The surface this nanobody covered lies on a GNAT family acetyltransferase from Legionella, an enzyme of a family that typically transfers acetyl groups from acetyl-CoA. The patch has three parts: a helix running through K105, E106, F108, T109, T110, L111 and E112; strands with L4, R5, Y54, I185, I187 and F192; and a further helix offering F162, W165 and L166. It is greasy in the middle, with charges around it: acidic E6, E112 and E188, basic R74 and R195.

Every structure and every outcome below was computed, not measured, so whether any of these designs truly binds is unknown.

Target sequence: MITLREPSAQDETVFISTMKNSRDIHFPFITAPCTSEEFQAYLSRSRQESEQYYIAWNNNQHIIGVFNISGIIRGSFKSAYLGYYASAECLGKGLMSKTLKLVLKEIFTTLELHRIEANIQPTNTASIQLATKNGFIKEGFSPRYLKINGIWQDHFRFALTFEDWLARQLPSSPPKGEDQTTYPIVIENQTFALRSQKRSL

Starting nanobody: EVQLQASGGGLVQPGGSLRLSCAASGITRRISSYSWYRQAPGKQREVVATIVPGLGEKYQDSVEGRFTISRDMAKNTVYLQMNSLKPEDTAVYFCNAKTSIGPGLEYWGQGTQVTVSS

In silico complex, binder last:
């Protein structure tokens, strides 16, 4: 069982311990909050209207990973940026991929976004594989895109749209003889019939 | 804390219509789905209709084509339009809201009685 939660003050001790123990898998790509001051700043940012952060927990109350949606802009844009990092304890068990599927559902349904970008350093092979396995498409290259550990780092731009995400939820073949405006959609082992309607702002 | 207030039930003749309303208040987190459930005497509570923001709606087979779930985002209100009512639709109707994050994230409204007299 994977549980997504927003960051809370009660998470501080476990979060900091987990991120300190994960520095080796994070280096050199990200620096996670590792002090009380850094966690409090992270918690404060999580409350902004343009931000939606998730911490993923397993059944033993260990952190699987962190997924941060930032820079949400609505209206005609309906887009945001996705950042993520794993815990060393849960690495290599496919849990980050399972969690990203849940986060994408949040992005495209609960948050009603149209597009999500993941900007990933070219040498971060694990992050690139995670994004591509989950349907992100490489759109470009951004030199000196983001300052990490004092240096402006190059990034590949990966993105996923609602339409492409939705297509990945459909069965490989449409049911024979059914109404073409209704598609079964399986999310979290439940099936939905999508009705034809335009998304609004 | 999220609170749900269901209303709009009543007594109606077969073939008639009712519109149920579920007003949500105390929303501090985005809701991942709204549902209407019903419970007839001596039966288990069953889902009638679900609306998932950004995705669409799902209906129980017995009500598809007759019932419509919808939402008004400005009023934080979910509706169930019930048309062509049958005696077997007689039940207490409940609205439900779920969030997909955190523990214990399901909320229930009080029931509203719908009676279809034959």
């Amino acid at each position: 069982m994977i549980t997504l939660r927003e960051p809370s003050a009660q998470d501080e001790t476990v979060f900091i311990s987990t991120m300190k123990n994960s520095r080796d898998i994070h280096f050199p790509f990200i620096t996670a909050p590792c002090t009380s001051e850094e966690f409090q700043a992270y918690l404060s940012r999580s409350r902004q209207e343009s931000e939606q952060y998730y911490i993923a927990w397993n059944n033993n109350q260990h952190i699987i990973g962190v997924f941060n949606i930032s820079g949400i802009i609505r209206g005609s844009f309906k887009s945001a940026y996705l950042g993520y990092y794993a815990s060393a304890e849960c690495l290599g068990k496919g849990l980050m991929s399972k969690t990203l599927k849940l986060v994408l559902k949040e992005i495209f349904t609960t948050l009603e976004l149209h597009r999500i970008e993941a900007n990933i350093q070219p040498t971060n092979t694990a992050s690139i594989q995670l994004a591509t396995k989950n349907g992100f498409i490489k759109e470009g290259f951004s030199p000196r895109y983001l300052k990490i550990n004092g240096i402006w780092q190059d990034h590949f731009r990966f993105a996923l749209t609602f339409e492409d995400w939705l297509a990945r939820q459909l069965p490989s073949s449409p049911p024979k003889g059914e109404d073409q405006t209704t598609y079964p959609i399986v999310i979290e082992n439940q099936t939905f019939a999508l009705r034809s309607q335009k998304r609004s702002l | 804390e999220v609170q749900l207030q269901a209303s709009g039930g009543g007594l109606v003749q077969p073939g008639g219509s009712l519109r149920l309303s579920c007003a949500a208040s105390g929303i501090t987190r985005r809701i991942s789905s709204y549902s209407w459930y019903r419970q007839a005497p001596g039966k288990q509570r069953e889902v009638v209709a679900t609306i998932v923001p950004g995705l669409g709606e799902k209906y129980q087979d017995s009500v598809e084509g007759r019932f419509t779930i919808s939402r008004d985002m400005a009023k934080n209100t979910v509706y169930l339009q019930m048309n062509s009512l049958k005696p077997e639709d007689t039940a207490v109707y409940f609205c439900n809201a779920k969030t997909s994050i955190g523990p214990g994230l399901e909320y229930w409204g009080q029931g509203t009685q719908v009676t279809v007299s034959s």

Nanobody residues are counted straight along the chain, not by an antibody scheme. The starting design had no placement on the target that the model trusted. It served as the first working design.

Candidate 1: G56->P

This edit replaced a flexible glycine in CDR2 with rigid proline. It scored about level with the start, so the working design stayed as it was. P56 was modelled lightly brushing the target's F192, A193 and L194. Without a trusted starting pose there was no earlier contact to compare, and such slight touching fits a result with no clear change.

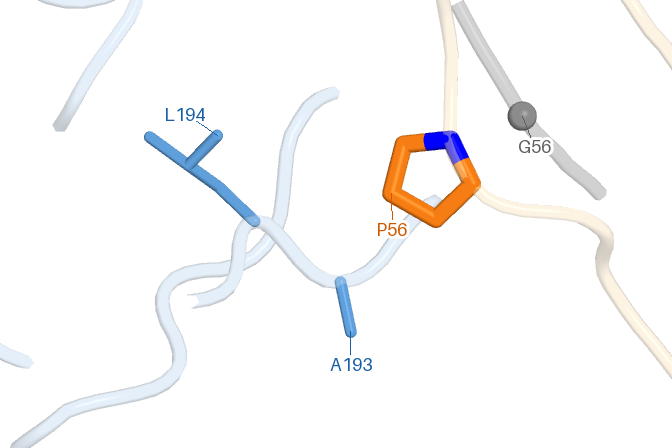
Close-up of G56->P near the target's A193 and L194, with the old side chain in gray, the new one in orange and the target's residues in blue. Only one of the repeated predictions is pictured each time, with dashes for its possible hydrogen bonds; a bond that most other predictions lack is treated as absent in the text.

Candidate 2: R30->Y

In CDR1, a long, positively charged arginine became an aromatic tyrosine. The candidate scored below the working design, which was kept. Neither R30 nor Y30 had a reliable modelled position, so the contacts do not explain this predicted loss.

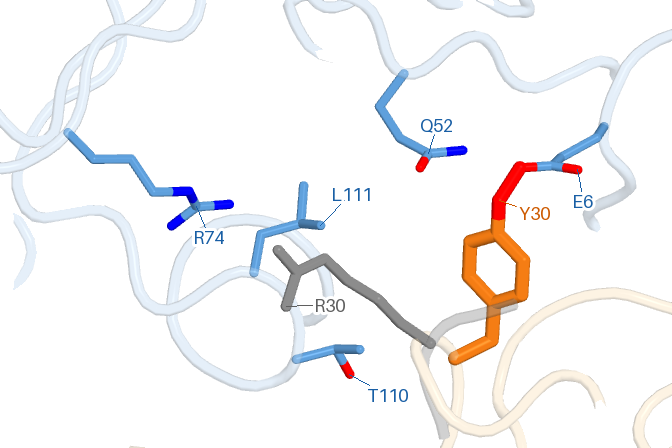
Close-up of R30->Y with the target's E6, Q52, R74, T110 and L111.

Candidate 3: R29->H + R30->N

Two neighboring CDR1 arginines were changed together, one to histidine and the other to asparagine. The pair was computed to be unfavorable, and the working design again stood. Both edits cut positive charge, which may matter near the target's acidic residues, but no contact was trusted before or after, and the two effects cannot be separated.

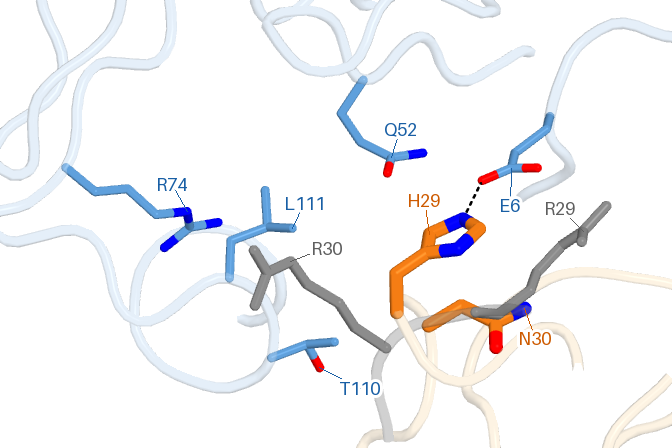
Close-up of R29->H and R30->N with the target's E6, Q52, R74, T110 and L111.

Candidate 4: I101->V

This edit trimmed a CDR3 isoleucine to the slightly smaller valine. It brought a predicted gain and became the working design. I101 had no dependable placement, whereas V101 was modelled against the target's L4, R5, Y54 and E106. A compact greasy side chain plausibly suits the nonpolar part of that group, though the lack of an earlier pose leaves the comparison incomplete.

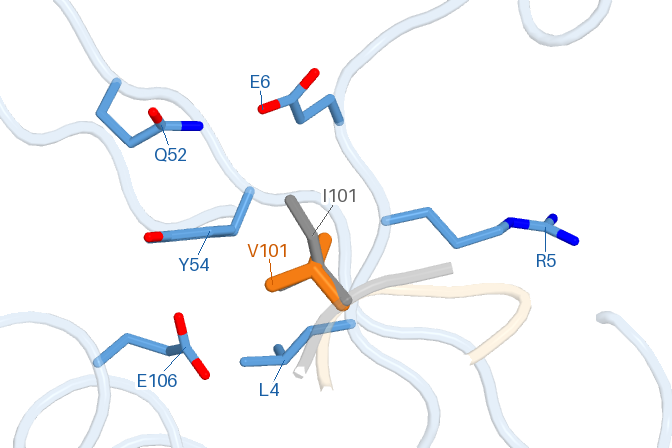
Close-up of I101->V with the target's L4, R5, E6, Q52, Y54 and E106.

Candidate 5: G102->L

Next along CDR3, glycine was exchanged for bulky leucine. The modelled interaction became far weaker, and the working design was retained. G102 had made a hydrogen bond from its backbone to the backbone of the target's L4; L102 had no trusted pose. The likely problem was size, since glycine has no side chain to accommodate.

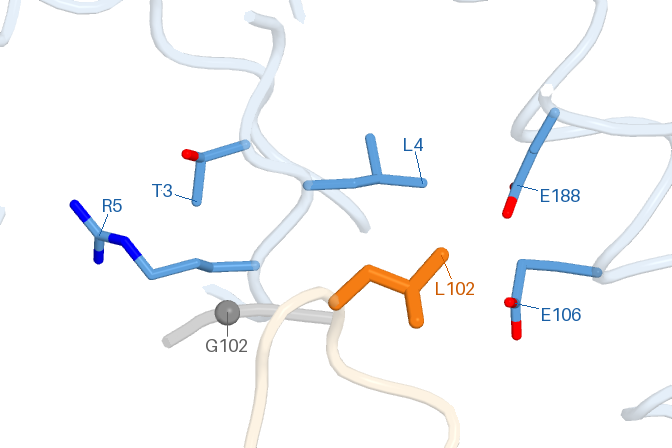
Close-up of G102->L with the target's T3, L4, R5, E106 and E188.

Candidate 6: I31->L + G54->A

One edit reshaped a greasy CDR1 side chain; the other gave a CDR2 glycine a small methyl group. Together they scored far above the working design and replaced it. L31 grazed the target's T110 just as I31 had. G54 had lightly touched F108, T109, E112 and F162, while A54 sat firmly against F162, a sensible match of nonpolar groups.

Elsewhere, the nanobody's R29 side chain gained a hydrogen bond to the backbone of the target's S46, S32 gained one to E106, and T50 settled against F192. The pair was not split, so neither edit can claim the gain.

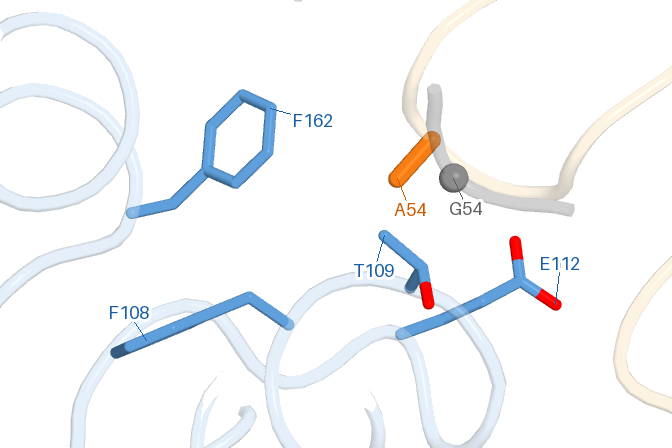
Close-up of G54->A with the target's F108, T109, E112 and F162.

Candidate 7: V101->A + G102->A

Both CDR3 positions became alanine, shrinking one side chain and adding a small one at the other. This was a large predicted loss, and the working design held. V101's contacts with the target's L4, R5, Y54 and E106 were gone, as was G102's backbone hydrogen bond to L4, with neither alanine confidently placed. Lost greasy surface at 101 and added bulk at 102 may both have contributed.

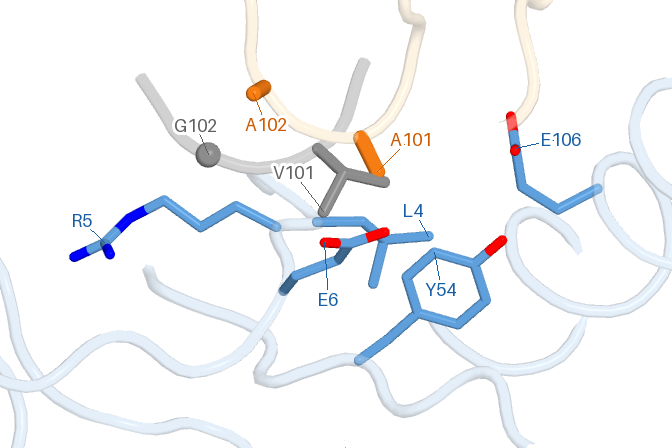
Close-up of V101->A and G102->A with the target's L4, R5, E6, Y54 and E106.

Candidate 8: L31->T + L55->V

Here CDR1 leucine became polar threonine, and CDR2 leucine became the shorter valine. The candidate scored far below the working design, which was kept. L31 had only grazed the target's T110, but L55 had lain against T109, F162 and I187. Neither replacement had a trusted pose. Reduced greasy reach is a reasonable suspect, though the edits were not tested apart.

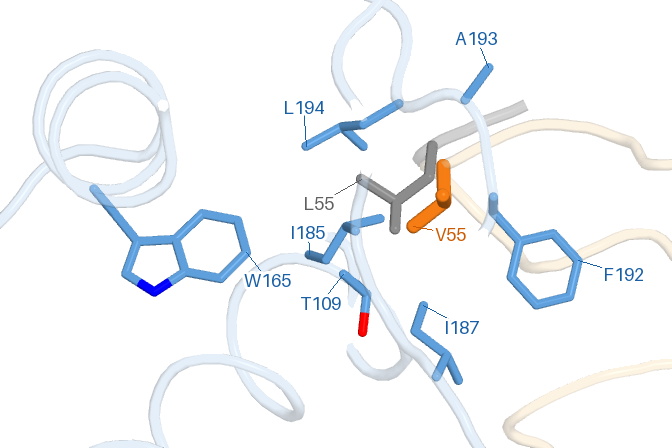
Close-up of L55->V with the target's T109, W165, I185, I187, F192, A193 and L194.

Candidate 9: L55->M + S100->N

Leucine in CDR2 became the longer, flexible methionine, while a CDR3 serine became the larger, still polar asparagine. The pair was computed to be favorable and became the working design. M55 kept the target's T109, F162 and I187 and added L166 and I185, as might be expected of a longer nonpolar side chain. N100 preserved the hydrogen bond to E106 that S100 had made, while S32 lost its own bond to E106. How much each edit contributed is unknown.

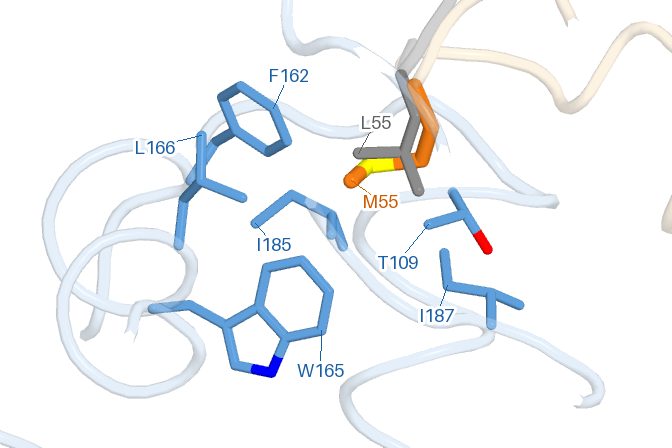
Close-up of L55->M with the target's T109, F162, W165, L166, I185 and I187.

Candidate 10: R30->N + N100->F

This candidate shortened and neutralized a CDR1 arginine and put an aromatic ring at CDR3 position 100. The modelled interaction weakened greatly, leaving the working design in place. R30 had formed a salt bridge with the target's E112 and lain against T110 and L111, despite sitting near the like-charged R74; N30 only skimmed T110.

F100 touched K105, E106, I187 and E188, but the hydrogen bond to E106 was lost, and M55 no longer reached L166. Lost polar and charged pairings could account for the drop, with the share of each edit unresolved.

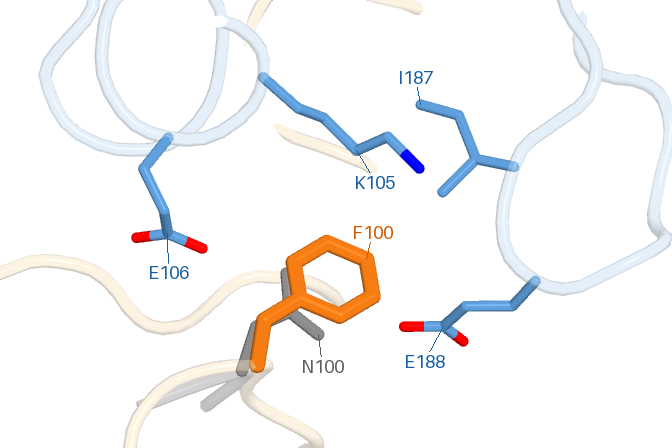
Close-up of N100->F with the target's K105, E106, I187 and E188.

Candidate 11: G102->T

Glycine in CDR3 was replaced by threonine, a modest, branched side chain. It scored far below the working design, which remained. The backbone hydrogen bond to the target's L4 survived, so its loss cannot be the reason. The contacts leave the result unexplained; crowding by the added side chain is one possibility.

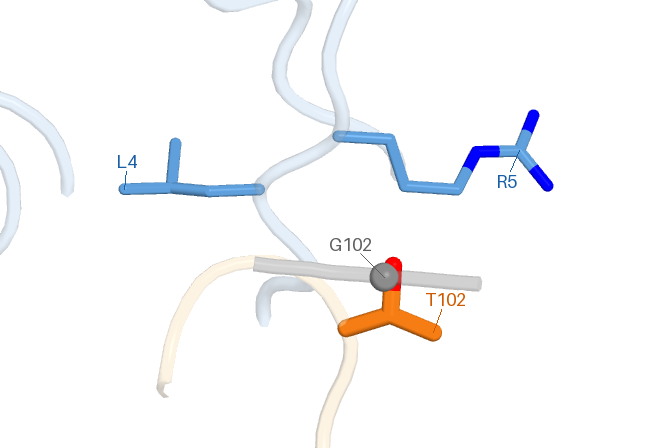
Close-up of G102->T with the target's L4 and R5.

Candidate 12: P53->H

In CDR2, compact proline gave way to larger, more polar histidine. The result was a large predicted loss, and the working design was unchanged. P53 had rested on the target's E112. H53 kept that contact and added T110, while the nanobody's K58 side chain gained a hydrogen bond to the backbone of T191. The listed contacts grew, so they do not explain the drop.

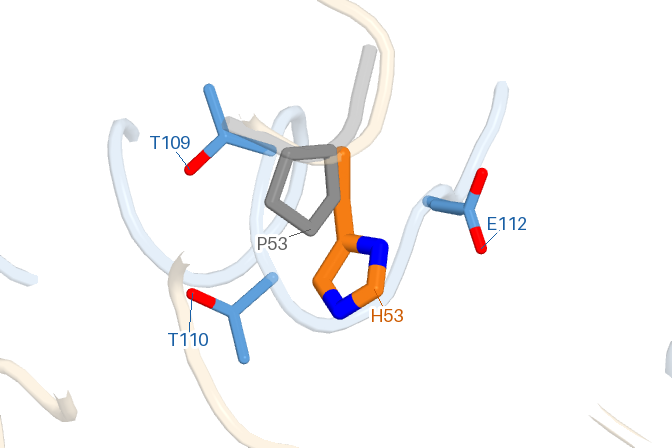
Close-up of P53->H with the target's T109, T110 and E112.

Candidate 13: S32->R

A small CDR1 serine became a long, positively charged arginine. The edit was computed to be strongly unfavorable, so the working design stayed. S32 had hydrogen-bonded to the target's T110; R32 instead formed a salt bridge with E188. Nearby, the nanobody's V52 reached I187 and K98 reached E188, but M55 lost L166 and V101 lost E106. The larger side chain may have disturbed its neighbors more than the new charge pairing repaid.

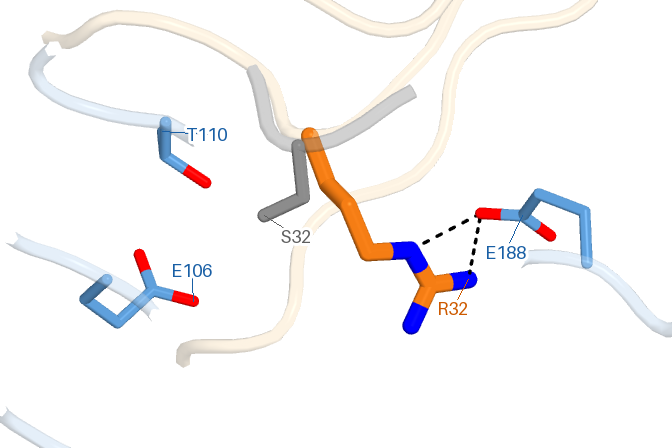
Close-up of S32->R with the target's E106, T110 and E188.

Candidate 14: R30->Y + V101->F

CDR1 arginine became tyrosine while CDR3 valine became the much larger phenylalanine. The pair scored far below the working design, which was kept. R30's salt bridge to the target's E112 and V101's contacts with L4, R5, Y54 and E106 disappeared, with neither new residue confidently placed. Lost charge and excess size are both plausible causes, and they were not separated here.

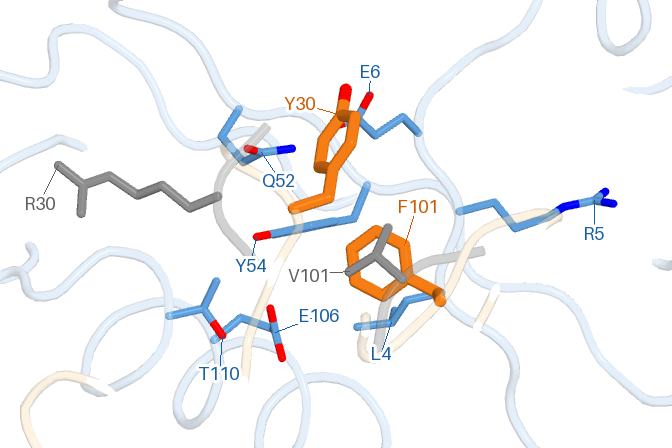
Close-up of R30->Y and V101->F, laid onto the earlier design's pose, with the target's L4, R5, E6, Q52, Y54, E106 and T110.

Candidate 15: S32->K + G56->D

This time CDR1 serine became positively charged lysine, and CDR2 glycine became negatively charged aspartate. Another large predicted loss followed, and the working design was not replaced. S32 had hydrogen-bonded to the target's T110, and G56 had lightly touched F192, A193 and R195; neither new side chain had a trusted position. Placing charges where small residues had sat may have been costly, but the blame cannot be divided.

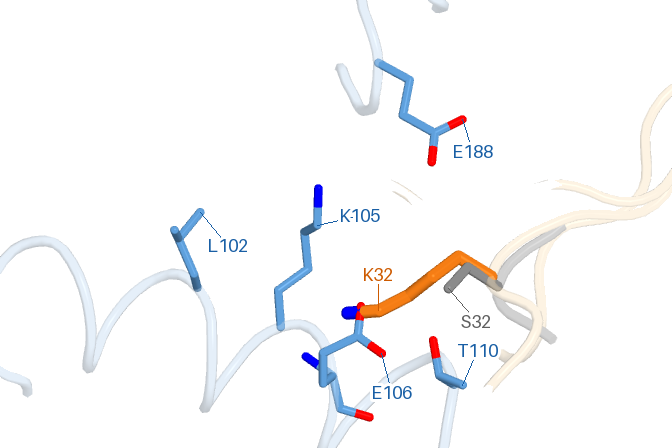
Close-up of S32->K, laid onto the earlier design's pose, with the target's L102, K105, E106, T110 and E188.

After the last candidate

The best design was the one from candidate 9. It carried I31->L, G54->A, L55->M, S100->N and I101->V, and scored far above the start, with a modelled interface of moderate confidence.

Final nanobody: EVQLQASGGGLVQPGGSLRLSCAASGITRRLSSYSWYRQAPGKQREVVATIVPAMGEKYQDSVEGRFTISRDMAKNTVYLQMNSLKPEDTAVYFCNAKTNVGPGLEYWGQGTQVTVSS

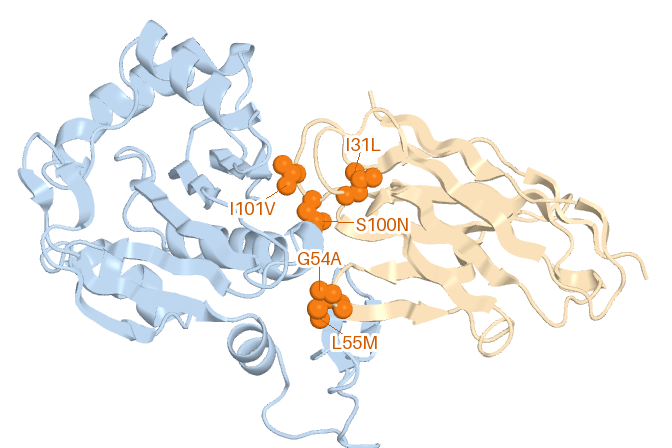
The whole final complex, with the target in pale blue, the nanobody in pale orange and the side chains that differ from the start as orange spheres.

What this target wants from a binder

The predictions favor a greasy CDR2 center. At 55, a long, flexible nonpolar side chain reached the target's T109, F162, L166, I185 and I187; methionine came out ahead and valine behind, each alongside another edit. Alanine at 54 suited F162, again as part of a pair. P53 was best left alone, since histidine fared much worse by itself.

In CDR3, the predictions favor a mid-sized nonpolar residue at 101, against the target's L4 and Y54. Valine beat isoleucine on its own, while alanine and phenylalanine failed only in company. Position 102 wants glycine: leucine and threonine each lost heavily alone. At 100, a polar side chain able to hydrogen-bond to E106 looks preferable to an aromatic one, though that comparison was also paired.

In CDR1, R30 is worth keeping for its modelled salt bridge with E112. Every replacement lost, although the only one tested alone was judged before a trusted pose existed. S32 should stay small and polar: arginine failed alone, and lysine failed in a pair. What to avoid, then, is bulk at 102, long charged side chains at 32, and shorter greasy ones at 55.